The target was a MerR family transcriptional regulator from Acidobacteriota, possibly a single domain of the full protein. Its site was a largely helical patch of exposed hydrophobic side chains flanked by arginines, and the binder was an 86-residue miniprotein. The structures and the effects of all sequence changes described here were inferred by computation, not measured.

Target sequence: MGQRDFDMDEPLTCEAVAERIGARRSLIVLLARAGLIETLHSESSELLLPRRVVMQLRRMQRLRRDLGVNFSGAAVILDLVRRIEDLNSELIEMRRRVISDE

Starting binder sequence: SSKAKRQLEKIAKAFLASGADDPEYDDLLRVFNELAEQVDKGKLDKAKAKEFAKLFKKLKKAGALSPELSKAIEDFLEDQGVDHSS

This is the structural model for those sequences.
């Protein structure tokens, strides 16, 4: 049980996320509908988002500003970066196993 | 239905591609989000779909919608049996 459970994983409303990134609530809902940001499953009418979405959206806003891509392009870029990081970690683990087998 | 949910996702993507943070879309986006919530619950109110169609027609007549967004909305409204002609 780490401190992460108390500070970082508490869910946010769309309004709270919108406020944190300086955007409209309707944009956050739209991004969720398009599958571009992660949502927490809830049976209530309230849409909830994990706190990490705030940082993901800030990265997307930076990509939009710096590269001129739209939200969909920014989301693809972030997904590809994540995949590259995962593949790199897998290669490091594979090299470690080869050396250990010697 | 899964077709309706896919159509709503297509509409949302078309909004994002056309600059969804533009204030002229505020009413259309609000009604879209309400309508999408109804579809998620499996209880689409035809009155909400007609309200969406009315706002769509207004913006289409004003030339405010991309061809891609217009087609995505028209396809959805046609499948719902809602008049969408301008």
């Amino acid at each position: 049980m780490g401190q992460r459970d108390f500070d970082m994983d508490e869910p946010l409303t769309c309004e709270a996320v919108a406020e944190r990134i300086g955007a409209r609530r309707s944009l956050i809902v739209l991004l969720a509908r398009a599958g571009l940001i992660e949502t927490l499953h809830s049976e209530s009418s309230e849409l909830l988002l994990p706190r990490r979405v705030v940082m993901q959206l800030r990265r997307m806003q930076r990509l939009r500003r710096d590269l001129g891509v739209n939200f969909s392009g920014a989301a693809v870029i972030l997904d590809l970066v994540r995949r590259i990081e995962d593949l790199n970690s897998e290669l490091i683990e594979m090299r470690r196993r080869v050396i250990s087998d010697e | 239905s899964s077709k309706a949910k896919r159509q709503l996702e297509k509409i949302a993507k078309a909004f994002l591609a056309s600059g969804a943070d533009d204030p002229e879309y505020d009413d259309l986006l609000r009604v879209f989000n309400e309508l999408a919530e109804q579809v998620d619950k499996g209880k689409l109110d035809k009155a909400k779909a007609k309200e969406f169609a009315k706002l769509f027609k207004k913006l289409k007549k004003a030339g405010a919608l991309s061809p891609e967004l217009s087609k995505a909305i028209e396809d959805f409204l046609e499948d719902q049996g809602v008049d969408h002609s301008s």

In the starting model, helix 1 of the binder laid Glu9, Ala12, Lys13, Phe15 and Leu16 across the target's Leu30, Leu31, Arg33 and Ala34. From helix 2, Leu29 and Phe32 also rested on target Leu30, Asn33 on Val29, and Phe32 and Ala36 on Arg33. Binder Asp26 and Asp40 formed salt bridges with target Arg24 and Arg33, respectively. Each mutant was built on the incumbent, the best design up to that point, and compared with it.

Once p.Leu8His/p.Phe32His was adopted, the binder was predicted to hold the target far more loosely, and the mutant was dropped. Binder Leu8 had only grazed target Arg33, while Phe32 had lain against both Leu30 and Arg33. The mutant could not be placed on the target with confidence, so its contacts were unknown. Histidine is more polar than either residue it replaced and may have suited this greasy surface poorly, but the two changes could not be judged separately.

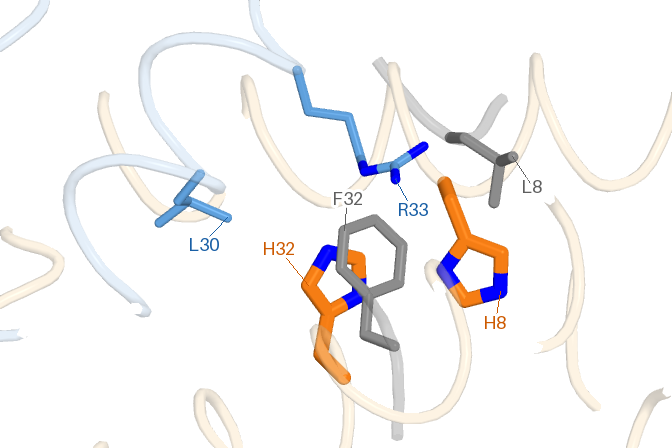
The p.Leu8His/p.Phe32His changes near target Leu30 and Arg33, with old side chains in gray, new ones in orange and target residues in blue. Each close-up shows one of several predicted models, with close polar atoms joined by dashes; the text follows the consensus of the predictions, so the two can differ.

For p.Asp26Glu/p.Asp40Ser, predicted binding went down, and the incumbent stayed. In helix 2, the longer Glu26 kept the salt bridge to target Arg24 and added a hydrogen bond to Ser26. Ser40, short and uncharged, gave up the salt bridge to target Arg33 and hardly reached it. Elsewhere, binder Leu16 met target Leu36, Asp21 paired with Arg64, and Asn33 hydrogen-bonded to the Ser26 backbone. The lost charge pair may have outweighed these gains, although neither change was tested alone.

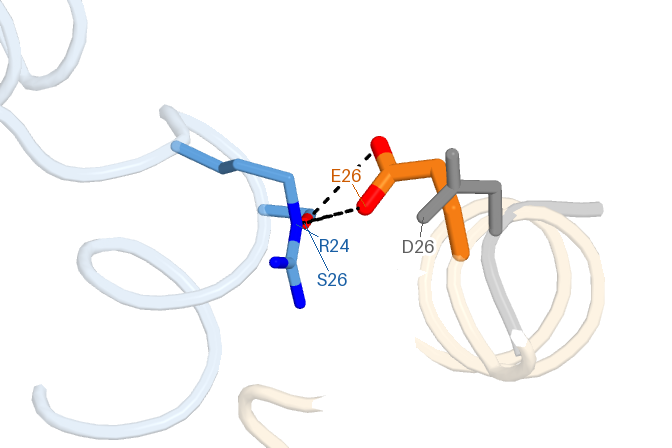
The p.Asp26Glu change beside target Arg24 and Ser26.

When the binder took on p.Phe32Tyr, its predicted engagement with the target was essentially preserved, and the change was not kept. Tyr32 still sat on target Leu30 but no longer leaned on Arg33. This suggested that an aromatic ring over Leu30 was the more useful feature, and that the added hydroxyl offered no net benefit.

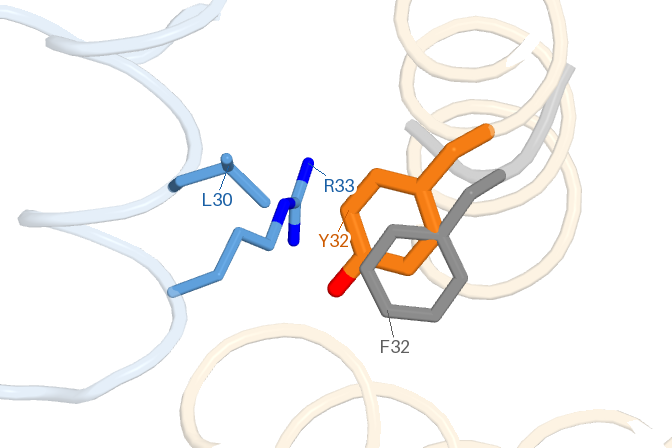
The p.Phe32Tyr change with target Leu30 and Arg33.

Swapped into the incumbent, p.Pro23Glu greatly boosted predicted binding, and this mutant became the new incumbent. Position 23 lay at the start of helix 2, where proline and glutamate alike made only glancing contact with target Arg24. The differences appeared elsewhere: binder Leu16 reached target Leu36, the Ala17 backbone hydrogen-bonded to Asn70, and Asp21 settled against Leu27, while Glu9 left Ala34. Direct contact at position 23 therefore did not explain the gain. Removing the rigid proline may have let the neighboring loop seat differently, and a negative charge suits both the start of a helix and the vicinity of an arginine.

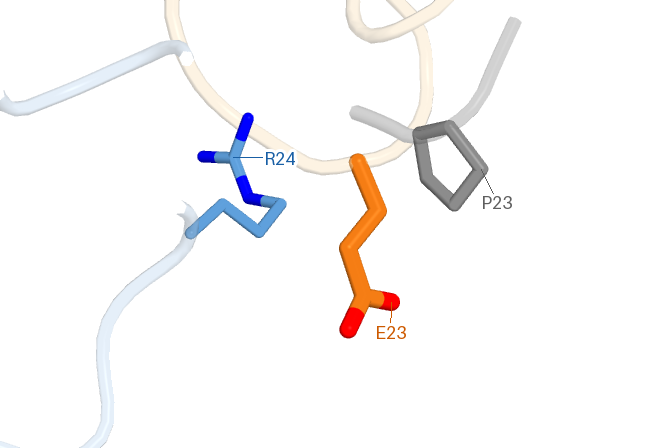
The p.Pro23Glu change near target Arg24.

When p.Ala17Arg was introduced into the incumbent, computed binding was left essentially unchanged, so alanine was retained. This helix 1 residue hydrogen-bonded to target Asn70 through its backbone both before and after the change. Such a bond needs no particular side chain, which probably explained why a much larger, charged one made so little difference.

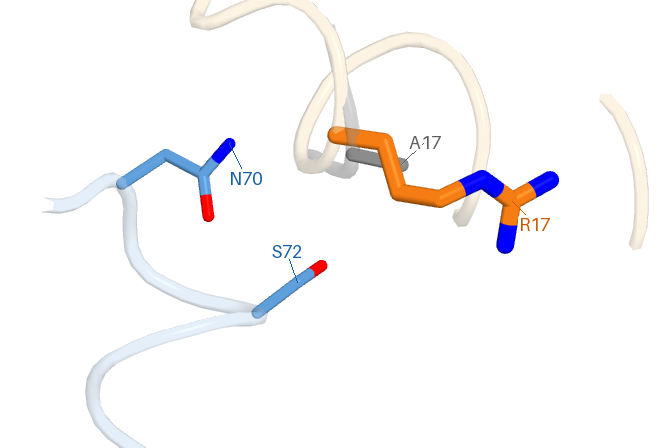
The p.Ala17Arg change beside target Asn70 and Ser72.

With p.Ala12Ile, the modelled binder appeared to grip the target less tightly, and the change was rejected. Ala12 in helix 1 had fitted against target Arg33 and Ala34, and isoleucine kept those contacts while extending to Leu30. Binder Glu23 also gained packing and a salt bridge with Arg24. However, Lys13 came away from target Ala34, Leu16 from Leu31, and Asp21 lost a backbone hydrogen bond to Arg24. The branched side chain seemed to act as a wedge, adding contact of its own at its neighbors' expense.

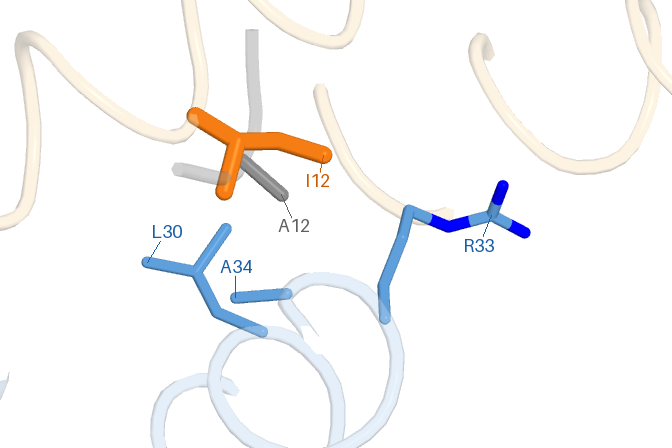
The p.Ala12Ile change among target Leu30, Arg33 and Ala34.

Once p.Ala12Met was in place, the binder was expected to bind far more loosely, and alanine again stayed. Methionine touched the same target residues as isoleucine had, and binder Leu29 picked up target Ser26. The Lys13 contact with Ala34 and the Leu16 contact with Leu31 were again lost, this time along with the backbone bond from Ala17 to Asn70. Since a flexible side chain disturbed the same neighbors as a branched one, size was the likelier problem: helix 1 apparently needed to lie close to the target here.

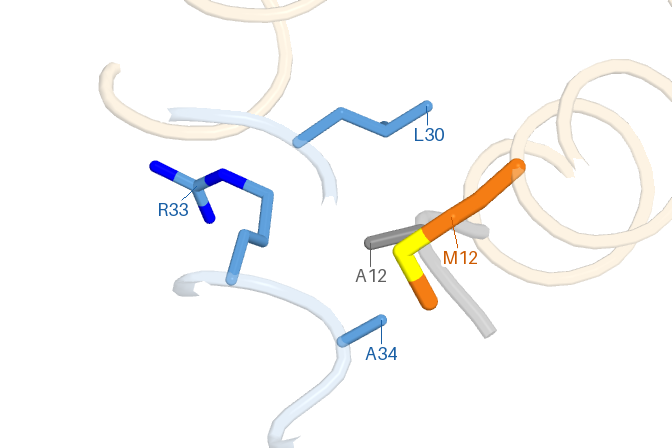
The p.Ala12Met change among target Leu30, Arg33 and Ala34.

For p.Asn33Phe/p.Asp40Asn, predicted binding fell steeply, and the mutant was discarded. In the incumbent, binder Asn33 had rested on target Val29 and hydrogen-bonded to the Ser26 backbone, while Asp40 had paired with target Arg33. No reliable arrangement of the complex emerged for the mutant. A phenyl ring cannot make that hydrogen bond and a neutral amide cannot form a salt bridge, so either change, or both, could have been responsible.

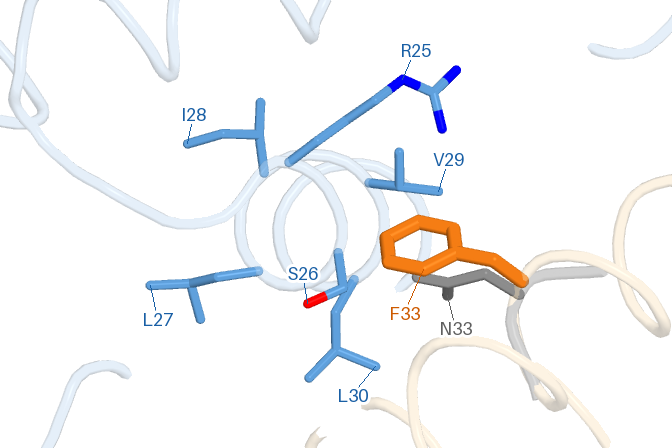
The p.Asn33Phe change laid onto the earlier design's pose, with target residues from Arg25 to Leu30.

When the binder took on p.Leu29Gly, its modelled engagement was severely impaired, and leucine was kept. Leu29 in helix 2 had covered target Leu30, whereas glycine only brushed Ser26. Removing the side chain probably left a gap in the hydrophobic center of the interface, and glycine's flexibility may also have destabilized the helix.

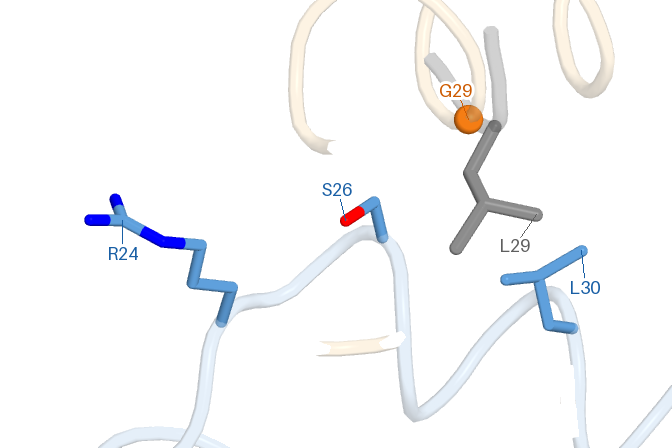
The p.Leu29Gly change near target Arg24, Ser26 and Leu30.

Swapped into the incumbent, p.Leu16Asn/p.Glu23Tyr sharply reduced predicted binding and was not carried forward. Binder Leu16 had nestled among target Leu30, Leu31, Leu36 and Phe71, of which the polar asparagine retained only Leu36. Tyr23 lay against target Arg24 more fully than glutamate had, but carried no negative charge. The loss of hydrophobic packing at position 16 was the more obvious explanation, though a contribution from position 23 could not be excluded.

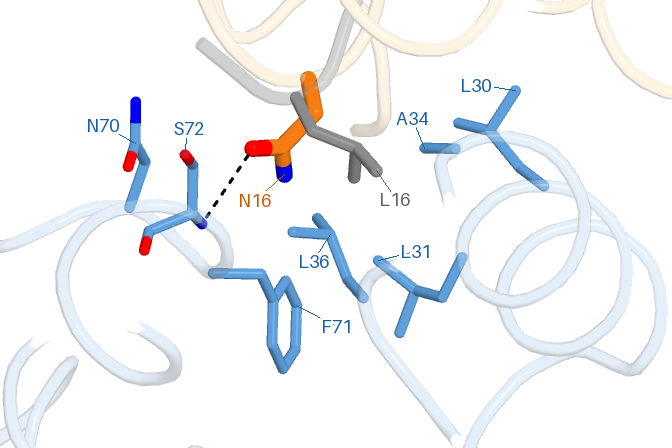
The p.Leu16Asn change with nearby target residues including Leu30, Leu31, Leu36 and Phe71.

When p.Asp26Ile/p.Asn33Phe was introduced, computed binding was greatly weakened, and the incumbent stood. Binder Asp26 had packed and formed a salt bridge with target Arg24 and hydrogen-bonded to Ser26; isoleucine made no lasting contact with the target. Phe33 spread over target Ser26, Val29 and Leu30 but lacked asparagine's hydrogen bond. The links from binder Ala17 to Asn70 and from Asp21 to Arg64 also disappeared. Extra hydrophobic surface apparently could not replace this polar network, although the blame could not be divided between the changes.

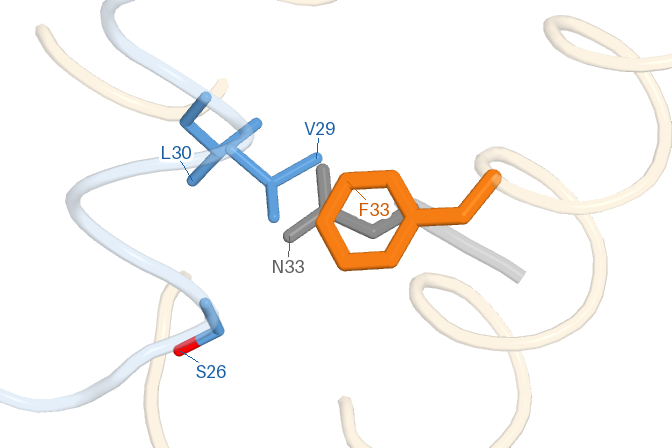
The p.Asn33Phe change against target Ser26, Val29 and Leu30.

With p.Leu8Tyr, the binder appeared to bind less tightly in the prediction, so the change was dropped. Leu8 in helix 1 had only skimmed target Arg33, and tyrosine found no consistent partner on the target. So small a difference in contacts did not explain the decline; an effect on the binder's own packing was one possibility.

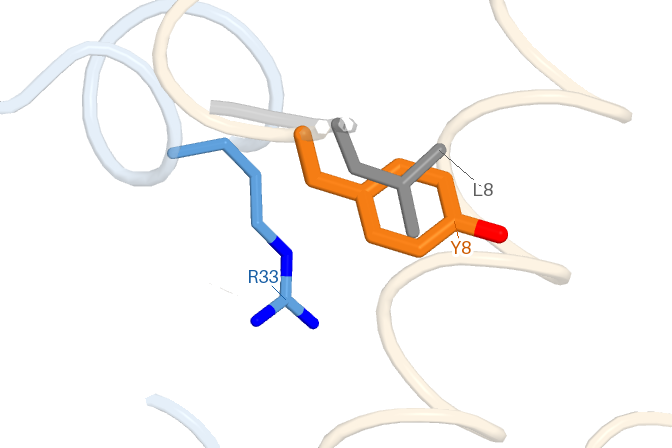
The p.Leu8Tyr change near target Arg33.

Once p.Asp22Met was adopted, the predicted hold on the target became far looser, and the mutant was set aside. Asp22, in the loop before helix 2, had had little contact with target Arg24, and Met22 gained a backbone hydrogen bond to it. Yet binder Asp21 left target Leu27, and Asp26 lost its hydrogen bond to Ser26. Aspartate often caps the start of a helix, so it may have been positioning its neighbors as well as adding negative charge near Arg24.

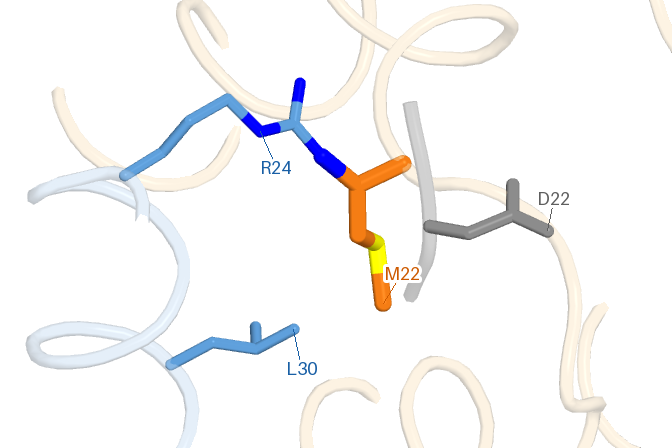
The p.Asp22Met change with target Arg24 and Leu30.

For p.Ala12Glu/p.Asp26Lys, expected binding went down, and neither change was kept. Glu12 formed a salt bridge with target Arg33 and touched Leu30, but gave up Ala34. Lys26 still lay against target Arg24, now with a like charge and without the salt bridge or the hydrogen bond to Ser26. Binder Glu23 paired with Arg24 instead, and Leu29 reached Ser26, but the contacts of Lys13 with Ala34, Ala17 with Asn70 and Phe32 with Leu30 were lost. The pattern resembled the earlier crowding at position 12, and the charge reversal may have added to it.

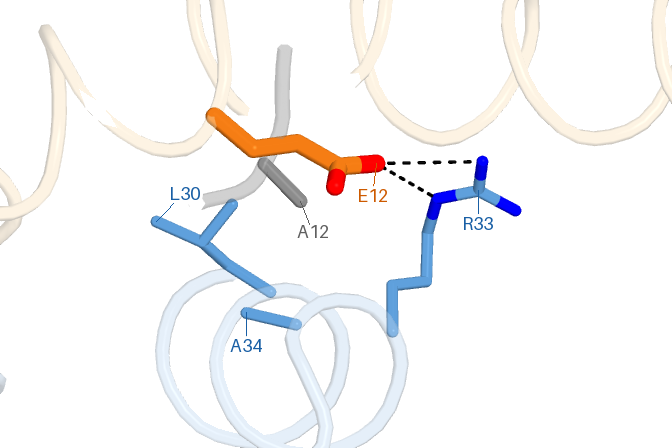
The p.Ala12Glu change among target Leu30, Arg33 and Ala34.

When the binder took on p.Glu9Asp, its computed engagement was about the same, and the incumbent remained. Glu9 in helix 1 had scarcely reached target Arg33, while aspartate formed a salt bridge with it. The new pair may have added little because exposed charges are already well solvated and Arg33 had a partner in the incumbent's Asp40.

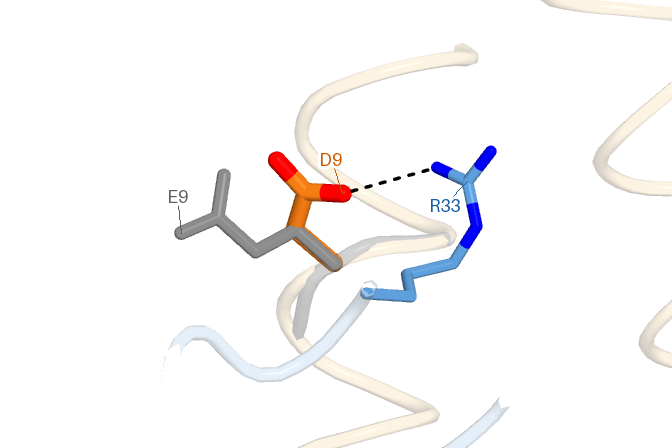
The p.Glu9Asp change beside target Arg33.

Swapped into the incumbent, p.Glu23Asp/p.Leu29Ile boosted predicted binding, and both changes were kept. Asp23 made a salt bridge with target Arg24, which glutamate had only grazed. Ile29 maintained the contact with target Leu30 and also lay against Ser26, while binder Asp21 lost touch with Leu27. Both changes preserved the chemistry of their positions while altering shape, and either or both might have improved the fit.

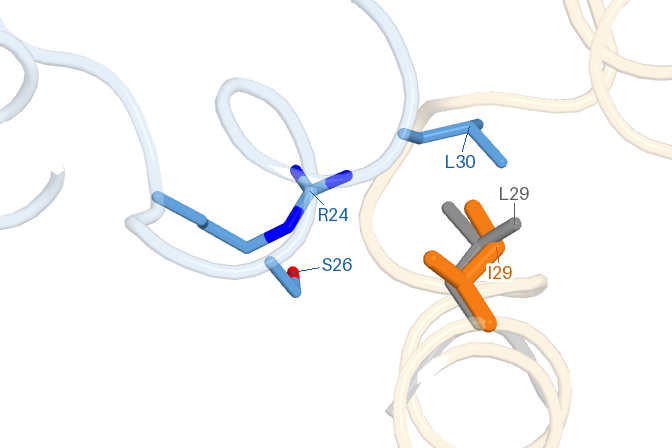
The p.Leu29Ile change near target Arg24, Ser26 and Leu30.

That mutant was the best design overall. It differed from the start by p.Pro23Asp/p.Leu29Ile, was predicted to bind far better, and had a confidently modelled interface.

Final binder sequence: SSKAKRQLEKIAKAFLASGADDDEYDDLIRVFNELAEQVDKGKLDKAKAKEFAKLFKKLKKAGALSPELSKAIEDFLEDQGVDHSS

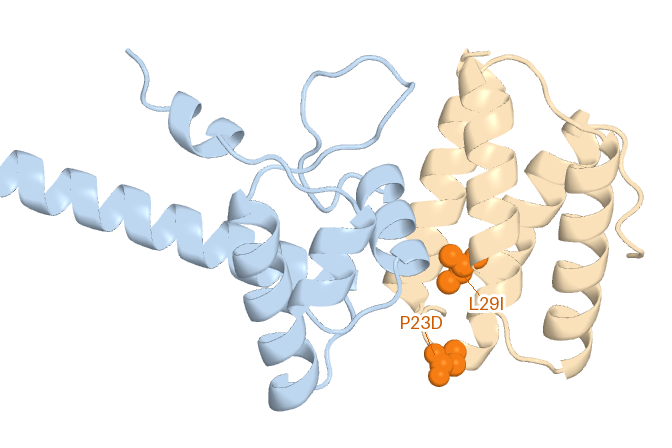
The whole final complex, with the target in pale blue, the binder in pale orange and side chains that differ from the start as orange spheres.

Taken together, the predictions favored a close hydrophobic fit around target Leu30, supplied by binder Phe15, Leu16, an aliphatic residue at 29 and an aromatic one at 32, with Leu16 also reaching target Leu31, Leu36 and Phe71. They favored a small alanine at position 12, opposite target Arg33 and Ala34. Around that center they favored acidic residues: Asp21 toward target Arg64, Asp22 in the loop, Asp23 and Asp26 toward Arg24, and Asp40 toward Arg33, with binder Asn33 bonding to the target's Ser26 backbone. Support for positions 16, 26, 33 and 40 came only from paired changes, and that for 15, 21 and the contact made by 36 from the models alone. Positions 9 and 17 tolerated the changes tried. The predictions argued against bulk at 12, glycine at 29, proline at 23, methionine at 22 and tyrosine at 8, and, less directly, against polar residues in the hydrophobic center or removing the acids that faced the arginines.